Side-chain recognition of Shigella dysenteriae InsA by an antibody Fv

The target was the insertion element iso-IS1N protein InsA from Shigella dysenteriae, or possibly one domain of it: MASVNIHCPRCQSAQVYRHGQNPKGHDRFRCRDCHRVFQLTYTYEARKPGIKELITEMAFNGAGVRDTARTLKIGINTVIRTLKNSRQSE

The starting design was an antibody Fv made of heavy-chain and light-chain variable domains: VH: EVQLVQSGAEVKKPGASVKVSCKASGYTFTGYIIHWVRQAPGQGLEWIGGINPGSGRRFYRRKFQGRVTMTADTSTSTVYMELSSLRSEDTAVYYCAREDEEIHSFDYWGQGTLVTVSS VL: DVQVTQSPSSLSASVGDRVTITCRSSESIDDEDDYELRSWYLHKPGKAPQLLIYEASNRASGVPDRFSGSGSGTDFTLTISSLQPEDFATYYCQQDYSGTETFGQGTKVEIK

Backbone model:
Amino acid sequence: MASVNIHCPRCQSAQVYRHGQNPKGHDRFRCRDCHRVFQLTYTYEARKPGIKELITEMAFNGAGVRDTARTLKIGINTVIRTLKNSRQSE
Amino acid sequence: EVQLVQSGAEVKKPGASVKVSCKASGYTFTGYIIHWVRQAPGQGLEWIGGINPGSGRRFYRRKFQGRVTMTADTSTSTVYMELSSLRSEDTAVYYCAREDEEIHSFDYWGQGTLVTVSS
Amino acid sequence: DVQVTQSPSSLSASVGDRVTITCRSSESIDDEDDYELRSWYLHKPGKAPQLLIYEASNRASGVPDRFSGSGSGTDFTLTISSLQPEDFATYYCQQDYSGTETFGQGTKVEIK
Repeated sequence: MASVNIHCPRCQSAQVYRHGQNPKGHDRFRCRDCHRVFQLTYTYEARKPGIKELITEMAFNGAGVRDTARTLKIGINTVIRTLKNSRQSE
Repeated sequence: EVQLVQSGAEVKKPGASVKVSCKASGYTFTGYIIHWVRQAPGQGLEWIGGINPGSGRRFYRRKFQGRVTMTADTSTSTVYMELSSLRSEDTAVYYCAREDEEIHSFDYWGQGTLVTVSS
Repeated sequence: DVQVTQSPSSLSASVGDRVTITCRSSESIDDEDDYELRSWYLHKPGKAPQLLIYEASNRASGVPDRFSGSGSGTDFTLTISSLQPEDFATYYCQQDYSGTETFGQGTKVEIK
């Protein structure tokens, strides 16, 4: 099973641990060094620079929404919203 | 009961440094993050960064990276913020604030320290 | 960097009025991310800011129930259901996005 490198988004510490769940049942993590509580699922990956450009590029190359979300490790709703916003902005 | 008491006003010249203190009382000092927030004249609140006094871990807003240093002295329950290479736009009231680990918001604030940078 | 814009910048109101202040984040927040690091503060001249709302909708200790917060995605609001004399102040929203704390520019609520 592949391991996941988890770092605090606030202080970049690797000293993080599982800390309960959000109301939808997704795991939360807490940083031991700065106490930030965060989620590591698709929302964390969606915050990375350049993700919106990658979503658009994959769609241009014929990738489906589900495949794009899986490949980029982001939520399917993030993909859908990004593509809608790109078309509306022309 | 919970109090954050800051050092007094400072007047500095451009290029100098300033070190503001924030003494905590009424709670377990090492159990809470201390943040620094400033307000320039006529402006809103601007977050600078924070420190965990228990671990010594520090994190700064990117704008201040390289100019700010935060330290903590657990023996006096005091946090310090030092801002270097001062410019006139650094003139502001500087607040320390406590972040509670359960609510993740700044529940108690210091009284503020006016730092004036003028030639 | 993520920006947070409050509206309105100022307003005039009377005691008893309902007041609504809105903050909008410059970045969309995925609906699958329920972790909301959003707060509201009250600030009066010569005093330190005071926490009103944490995690978007929870009142801080001692805050009257006329204060309520709501919102998701890019928009979140503070509502004061019946304005009182002590509520005339400047209100700030706060959001944490990717480890950066950002305040709105403030909304000054003045007596009419």

This Fv had no well-defined position on the target, so no contacts could be assigned to it. All structures and effects on binding described here were computed, and are at best reasonable guesses rather than measurements. Residues are numbered sequentially along each chain, not by an antibody convention. Each mutant was made from, and compared with, the best design so far, called the baseline.

(1) The first mutant combined S to N at heavy-chain position 55 with D to G at light-chain position 34 and S to D at light-chain position 98. Our calculations indicated that these substitutions disfavored complex formation with the target. Neither design could be placed reliably, so contacts offered no explanation.

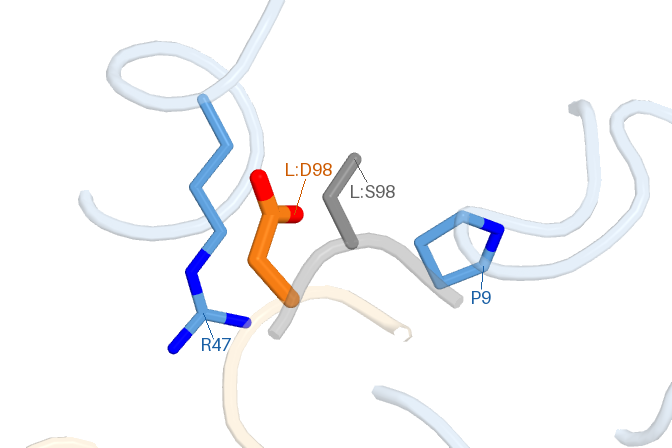
Light-chain S to D at position 98 with target P9 and R47, showing the old side chain in gray, the new in orange and target residues in blue. Throughout, dashed lines are the polar contacts of just the one model drawn; the text follows the consensus of the predictions, so the two can differ.

(2) In the third light-chain loop, S to Q at position 98 was paired with E to Q at position 101, removing a negative charge. In the model, the pair appeared to have essentially no effect on binding. The placement remained uncertain, and the starting design was kept.

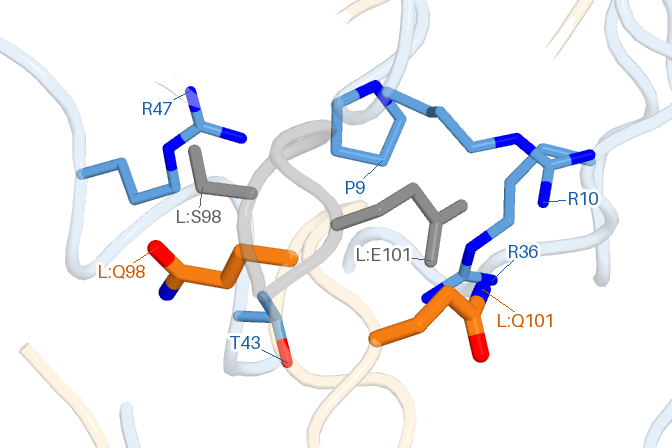
Light-chain S to Q at position 98 and E to Q at position 101, with target P9, R10, R36, T43 and R47.

(3) H to Q at heavy-chain position 104, in that chain's third loop, accompanied E to D at light-chain position 32. The computed guess was that the pair greatly strengthened binding, and it became the baseline. A defined complex emerged, in which heavy-chain Q104 hydrogen-bonded to target R36 and the backbone of H35 and V37, and lay against R36 and V37. Light-chain D32 only grazed target H26. An amide can both donate and accept hydrogen bonds, making glutamine a plausible anchor, although neither substitution was tested alone.

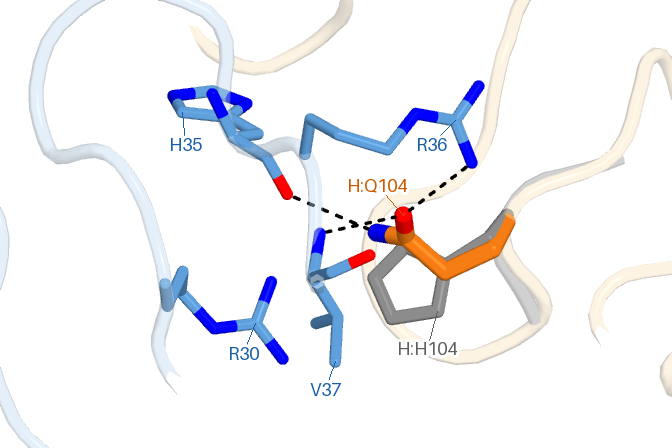
Heavy-chain H to Q at position 104 with target R30, H35, R36 and V37, the earlier binder superimposed on the new pose.

(4) This mutant carried heavy-chain I to V at position 33, and light-chain D to G at position 34 and D to E at position 96. The isoleucine had rested on target C34 and H35; light-chain D34 had brushed target N22 and Q39, and light-chain D96 had packed and paired with target R36. The predicted annotation was affinity-reducing. Valine reached only target C34, and glutamate kept the salt bridge without the packing. Looser fit may have contributed, as may the flexibility of glycine.

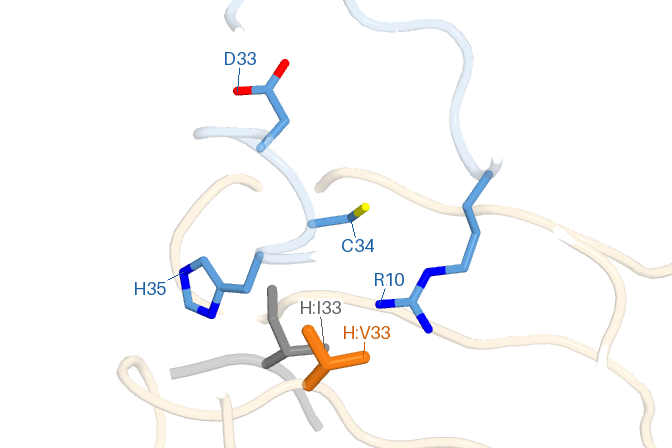
Heavy-chain I to V at position 33, with target R10, D33, C34 and H35.

(5) E to I at heavy-chain position 101 joined light-chain D to Q at position 34 and D to E at position 96. Heavy-chain E101 had lain against target R30 and H35, with a salt bridge and a backbone hydrogen bond to R30. The mutant was modelled as a compromised binder. Isoleucine preserved those contacts except the salt bridge, a possible source of the penalty. Light-chain Q34 met target T41, and light-chain E96 held target R36.

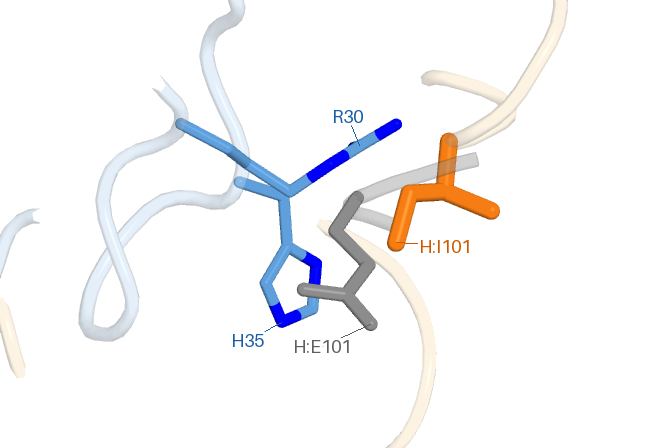
Heavy-chain E to I at position 101, with target R30 and H35.

(6) Heavy-chain I to N at position 33 and E to V at position 101 altered two neighbors of target H35, while light-chain G to Q at position 99 lay near target P9 and R10. Our calculations indicated that the combination disfavored complex formation. Asparagine traded packing for a hydrogen bond to the target C34 backbone, valine lost the packing and charge pairing with R30, and glutamine made only glancing contacts. The Fv shifted, loosening heavy-chain E99 and Q104 from target R36, which probably added to the cost.

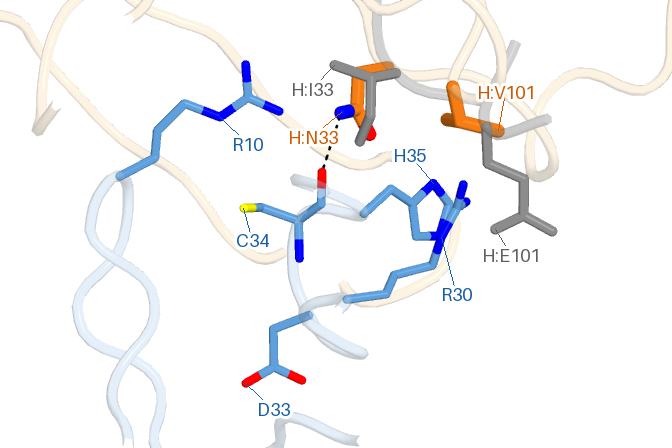
Heavy-chain I to N at position 33 and E to V at position 101, with target R10, R30, D33, C34 and H35.

(7) The heavy chain received Y to S at position 32, E to Y at position 101 and S to A at position 105. Only the glutamate had held steady contacts, with target R30 and H35. In the model, the set appeared to improve binding slightly, and all three were carried forward. Heavy-chain Y101 kept the packing and backbone hydrogen bond, and added a hydrogen bond to target Y17. Its ring, well suited to arginine and histidine, may have offset the missing salt bridge. The new serine skimmed target H35, and alanine made no lasting contact.

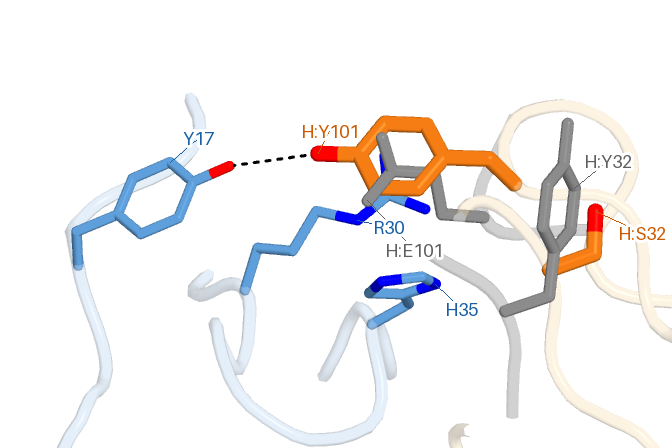
Heavy-chain E to Y at position 101 and Y to S at position 32, with target Y17, R30 and H35.

(8) Light-chain E to P at position 36 and S to D at position 98 replaced a salt-bridge partner of target R28 and a marginal neighbor of target P9. The computed guess was that binding stayed about the same, and the baseline stood. Proline gave up target R28 while aspartate paired with target R47, so one salt bridge may have compensated for the other.

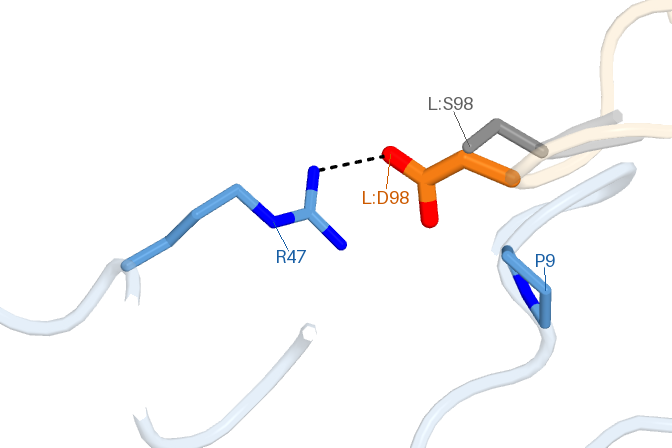
Light-chain S to D at position 98, with target P9 and R47.

(9) Q to N at heavy-chain position 104 came with light-chain D to S at position 96 and S to G at position 98. The glutamine had held target V37, and the aspartate target R36. The predicted annotation was affinity-reducing. The shorter amide bonded to target R30 instead, serine scarcely reached R36, and the glycine backbone hydrogen-bonded to it. As the Fv moved, heavy-chain E99 and light-chain E101 also lost their salt bridges to target R36, suggesting that this acidic cluster mattered.

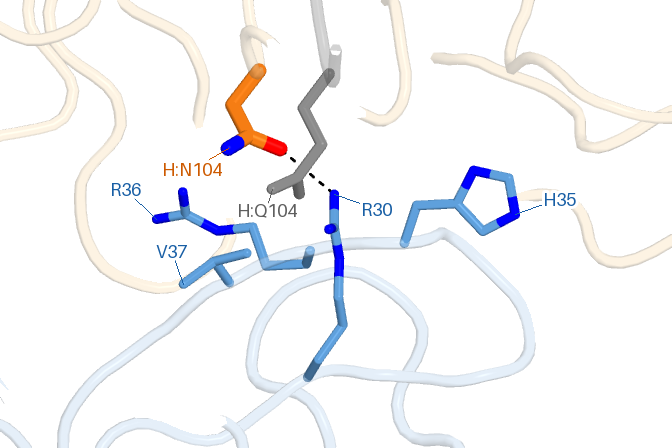
Heavy-chain Q to N at position 104, with target R30, H35, R36 and V37.

(10) Heavy-chain I to V at position 33, facing target C34 and H35, was combined with light-chain S to D at position 98, near target P9. The mutant was modelled as a binder roughly equivalent to the baseline and was not kept. Valine retained both contacts, and aspartate packed and paired with target R47. Light-chain D96 lost its packing against target R36, perhaps cancelling any gain.

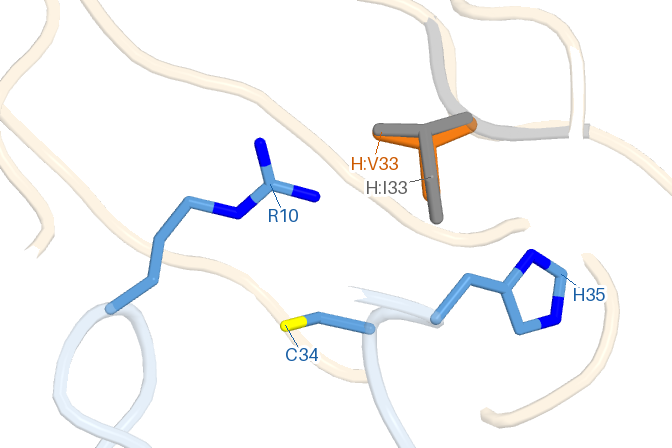
Heavy-chain I to V at position 33 with target R10, C34 and H35, the earlier binder superimposed on the new pose.

(11) Heavy-chain H to E at position 35 and R to S at position 57 accompanied light-chain D to E at position 96. The histidine had grazed target R10; the arginine had covered target C11, S13 and D33, pairing with the last. Our calculations indicated that the set was about neutral toward complex formation, so the baseline remained. Heavy-chain E35 gained a salt bridge to target R10, serine kept only packing against target D33, and light-chain E96 maintained the hold on target R36. Gains and losses plausibly balanced.

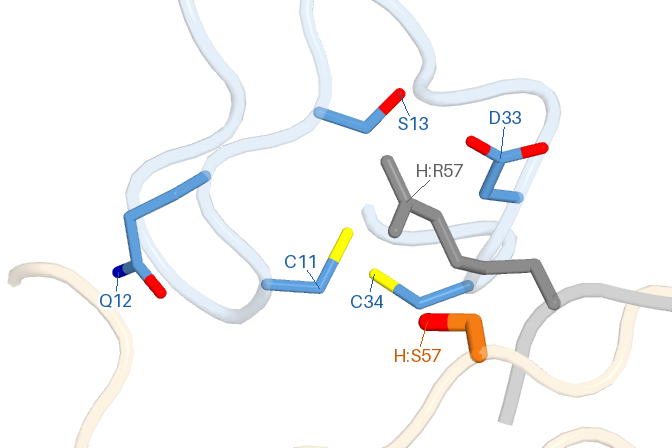
Heavy-chain R to S at position 57, with target C11, Q12, S13, D33 and C34.

(12) Heavy-chain I to V at position 33 and light-chain S to D at position 98 returned with light-chain D to E at position 31, a site without a steady partner. In the model, they appeared to have no appreciable effect on binding and were not retained. The light-chain E31 backbone bonded to target K24, and the salt bridge to target R47 recurred. Lost packing against target H35, R36 and V37 may have offset these additions.

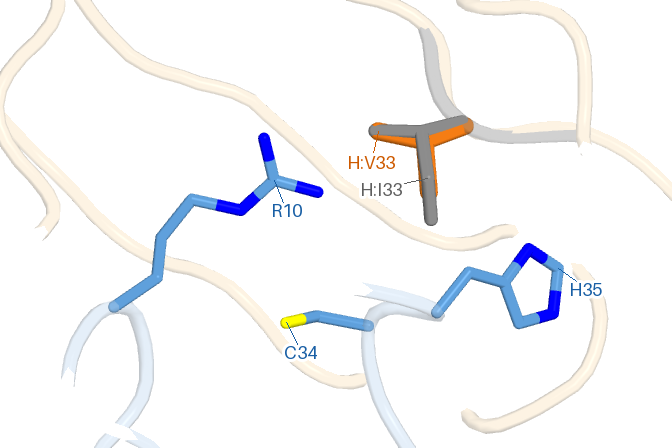
Heavy-chain I to V at position 33 with target R10, C34 and H35, the earlier binder overlaid on the new pose.

(13) Heavy-chain I to V at position 33 and S to N at position 55 joined light-chain E to P at position 36. The old residues had contacted target C34 and H35, the D33 backbone, and R28, respectively. The computed guess was that binding strengthened slightly, and this became the baseline. Valine touched only target C34, asparagine kept the backbone hydrogen bond, and proline lost the salt bridge. The benefit may have been indirect: a shift let heavy-chain Q104 regain the target H35 backbone and light-chain D31 bond to target K24.

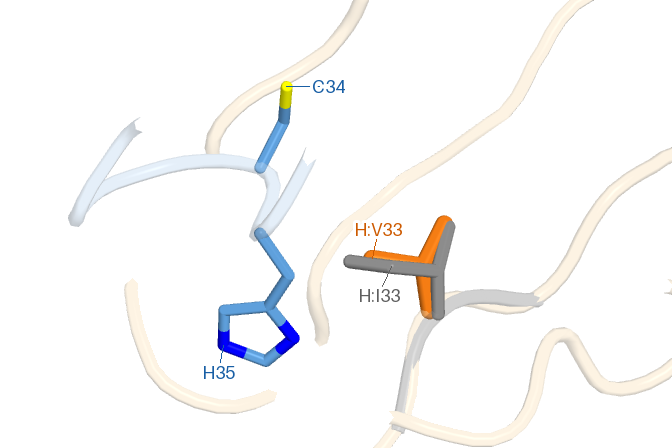
Heavy-chain I to V at position 33 with target C34 and H35, the earlier binder superimposed on the new pose.

(14) Heavy-chain H to E at position 35, near target R10, was paired with heavy-chain Q to D at position 104, which had bonded to target H35, R36 and V37. The predicted annotation was strongly affinity-reducing, and no reliable placement remained. Since the glutamate had been tolerated in mutant 11, suspicion fell on aspartate, whose side chain is shorter than glutamine's and cannot donate hydrogen bonds.

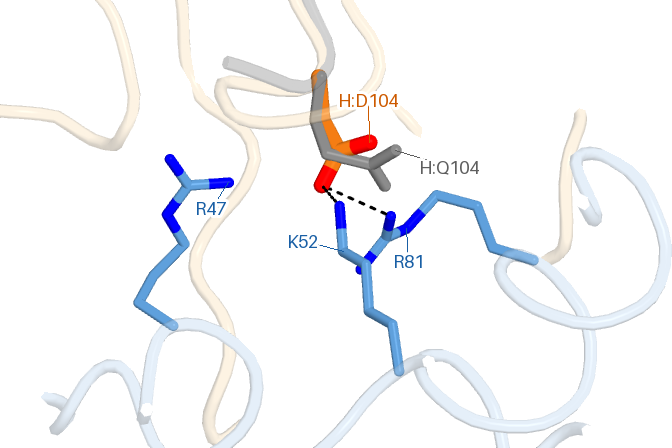
Heavy-chain Q to D at position 104 with target R47, K52 and R81, the earlier binder overlaid on the new pose.

(15) Heavy-chain R to Y at position 58 and E to W at position 99 came with light-chain D to Q at position 31. The arginine had brushed target C11, the glutamate had bridged target R10 and R36, and the aspartate backbone had bonded to target K24. The mutant was modelled as a severely compromised binder with no settled orientation. Replacing a charge shared between two arginines with a bulky neutral ring was the likeliest cause.

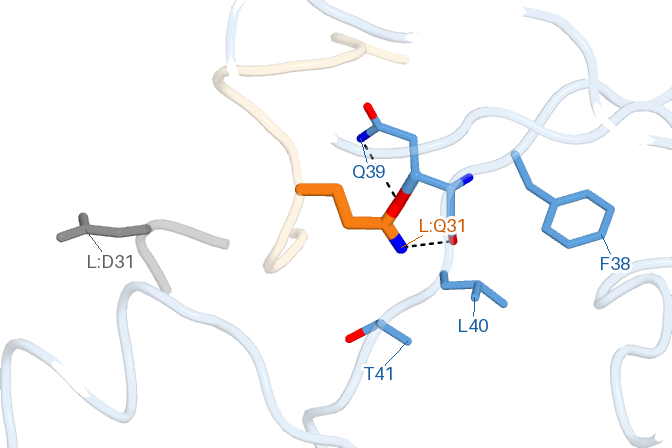
Light-chain D to Q at position 31 with target F38, Q39, L40 and T41, the earlier binder superimposed on the new pose.

(16) E to W at heavy-chain position 99 was next paired with D to Y at light-chain position 33, which had rested against target T41. Our calculations indicated that the pair strongly disfavored complex formation. Again the Fv could not be placed with confidence. The shared tryptophan was the natural suspect, though it was never tested alone.

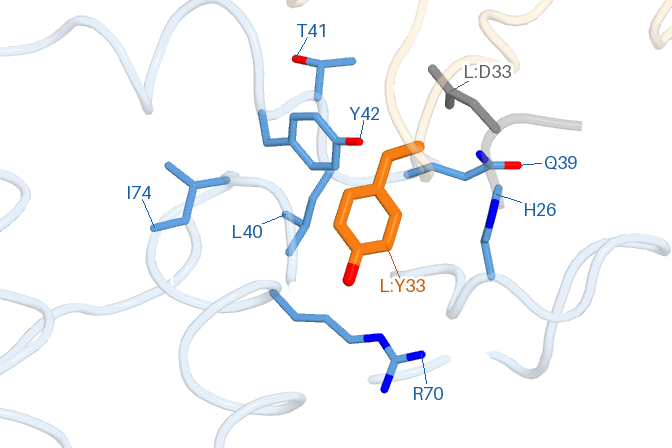
Light-chain D to Y at position 33, with target H26, Q39, L40, T41, Y42, R70 and I74.

(17) F to Q at heavy-chain position 59 accompanied light-chain D to V at position 34 and E to W at position 101. The phenylalanine had covered target R10, C11 and C34, the aspartate had touched N22, and the glutamate had paired with R10 and R36. In the model, the set appeared to impair binding greatly, leaving no defined complex. Removing both an aromatic surface and a countercharge from target R10 offered a plausible explanation.

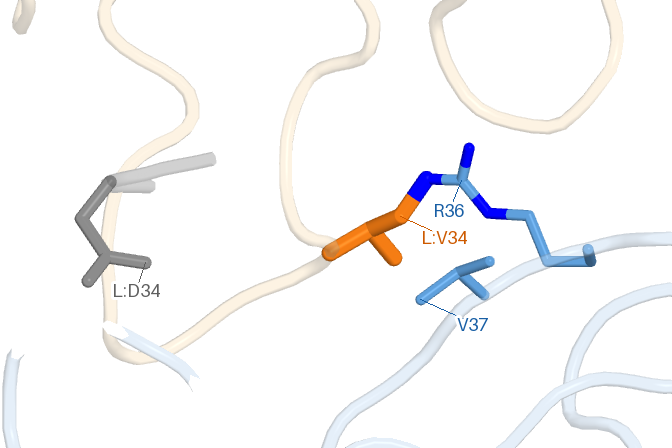
Light-chain D to V at position 34 with target R36 and V37, the earlier binder overlaid on the new pose.

(18) Heavy-chain R to M at position 57 and Y to E at position 101 joined light-chain D to Y at position 32. The arginine had engaged target C11, S13 and D33, the tyrosine R30 and H35, and the aspartate H26. The computed guess was that binding weakened greatly. In a shifted complex, methionine kept some packing but no polar contacts, and glutamate paired with target R30 but lost H35 and the backbone hydrogen bond. The new tyrosine reached target T41, Y42 and G75, apparently without compensating.

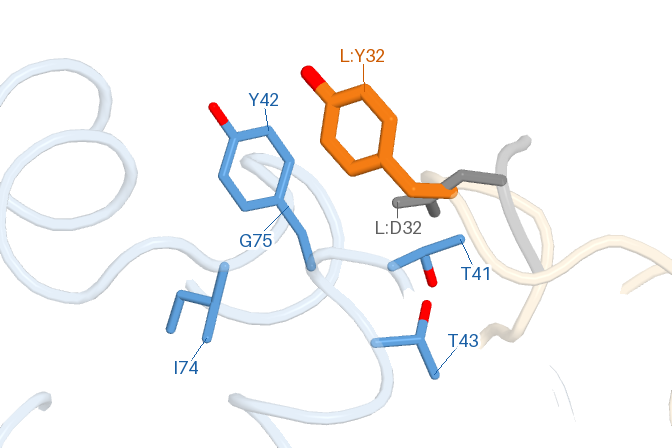
Light-chain D to Y at position 32 with target T41, Y42, T43, I74 and G75, the earlier binder superimposed on the new pose.

(19) Heavy-chain I to M at position 34 and E to D at position 102 were combined with light-chain S to D at position 98. None of the old residues had more than grazed the target. The mutant was modelled as a binder roughly equivalent to the baseline and was not kept. Neither new heavy-chain residue made steady contact. Light-chain D98 again paired with target R47, perhaps offset by lost contacts at target H35 and R36.

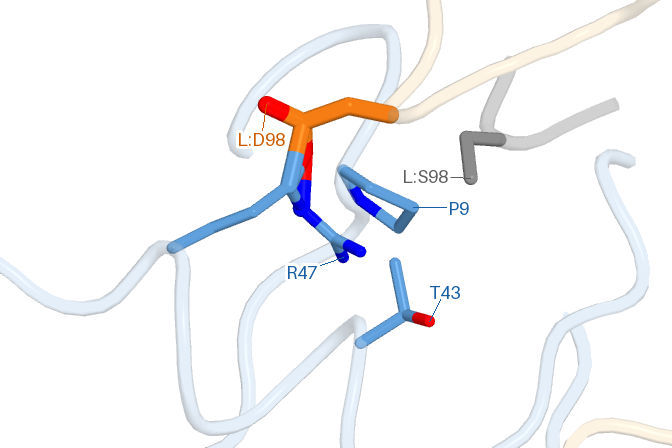
Light-chain S to D at position 98, with target P9, T43 and R47.

The best design overall was mutant 13: VH: EVQLVQSGAEVKKPGASVKVSCKASGYTFTGSVIHWVRQAPGQGLEWIGGINPGNGRRFYRRKFQGRVTMTADTSTSTVYMELSSLRSEDTAVYYCAREDYEIQAFDYWGQGTLVTVSS VL: DVQVTQSPSSLSASVGDRVTITCRSSESIDDDDDYPLRSWYLHKPGKAPQLLIYEASNRASGVPDRFSGSGSGTDFTLTISSLQPEDFATYYCQQDYSGTETFGQGTKVEIK

It carried heavy-chain S32, V33, N55, Y101, Q104 and A105, and light-chain D32 and P36. It was predicted to bind far better than the starting design, with moderate confidence in the modelled interface.

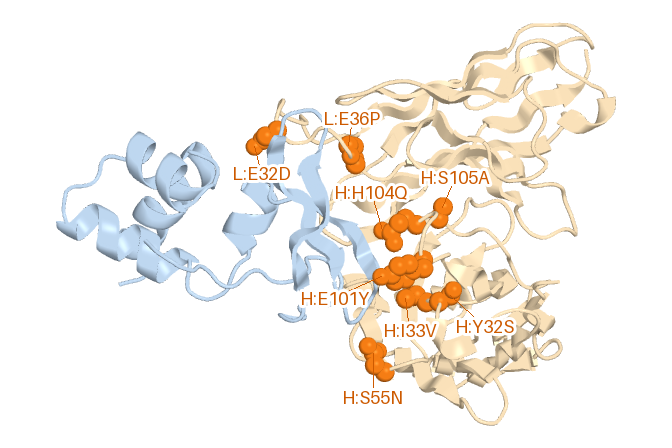
The final complex, with the target pale blue, the binder pale orange and side chains differing from the start as orange spheres.

Taken together, the predictions favored an acidic cluster around target R10 and R36, with heavy-chain E99 and light-chain E101 pairing with both and light-chain D96 with R36. Beside it, they favored glutamine at heavy-chain position 104, an amide long enough to reach the backbone of the target strand from H35 to V37. Aromatic residues suited the flanks, heavy-chain F59 against target R10, C11 and C34, and heavy-chain Y101 against target R30 and H35. Heavy-chain position 33 accepted valine or isoleucine against target C34. Heavy-chain N52, N55 and R57 supplied polar partners for target D33, although the arginine was replaceable in one combination, and the first light-chain loop added contacts around target N22, K24, H26, R28 and T41.

The predictions disfavored mutants that put tryptophan in the acidic cluster, shortened heavy-chain Q104 or placed a branched aliphatic residue at heavy-chain position 101. An added salt bridge to target R47 brought no net predicted gain. Because substitutions always came in groups, these preferences remained inferences, but they pointed toward preserving the contacts around target R10 and R36 before extending the rim.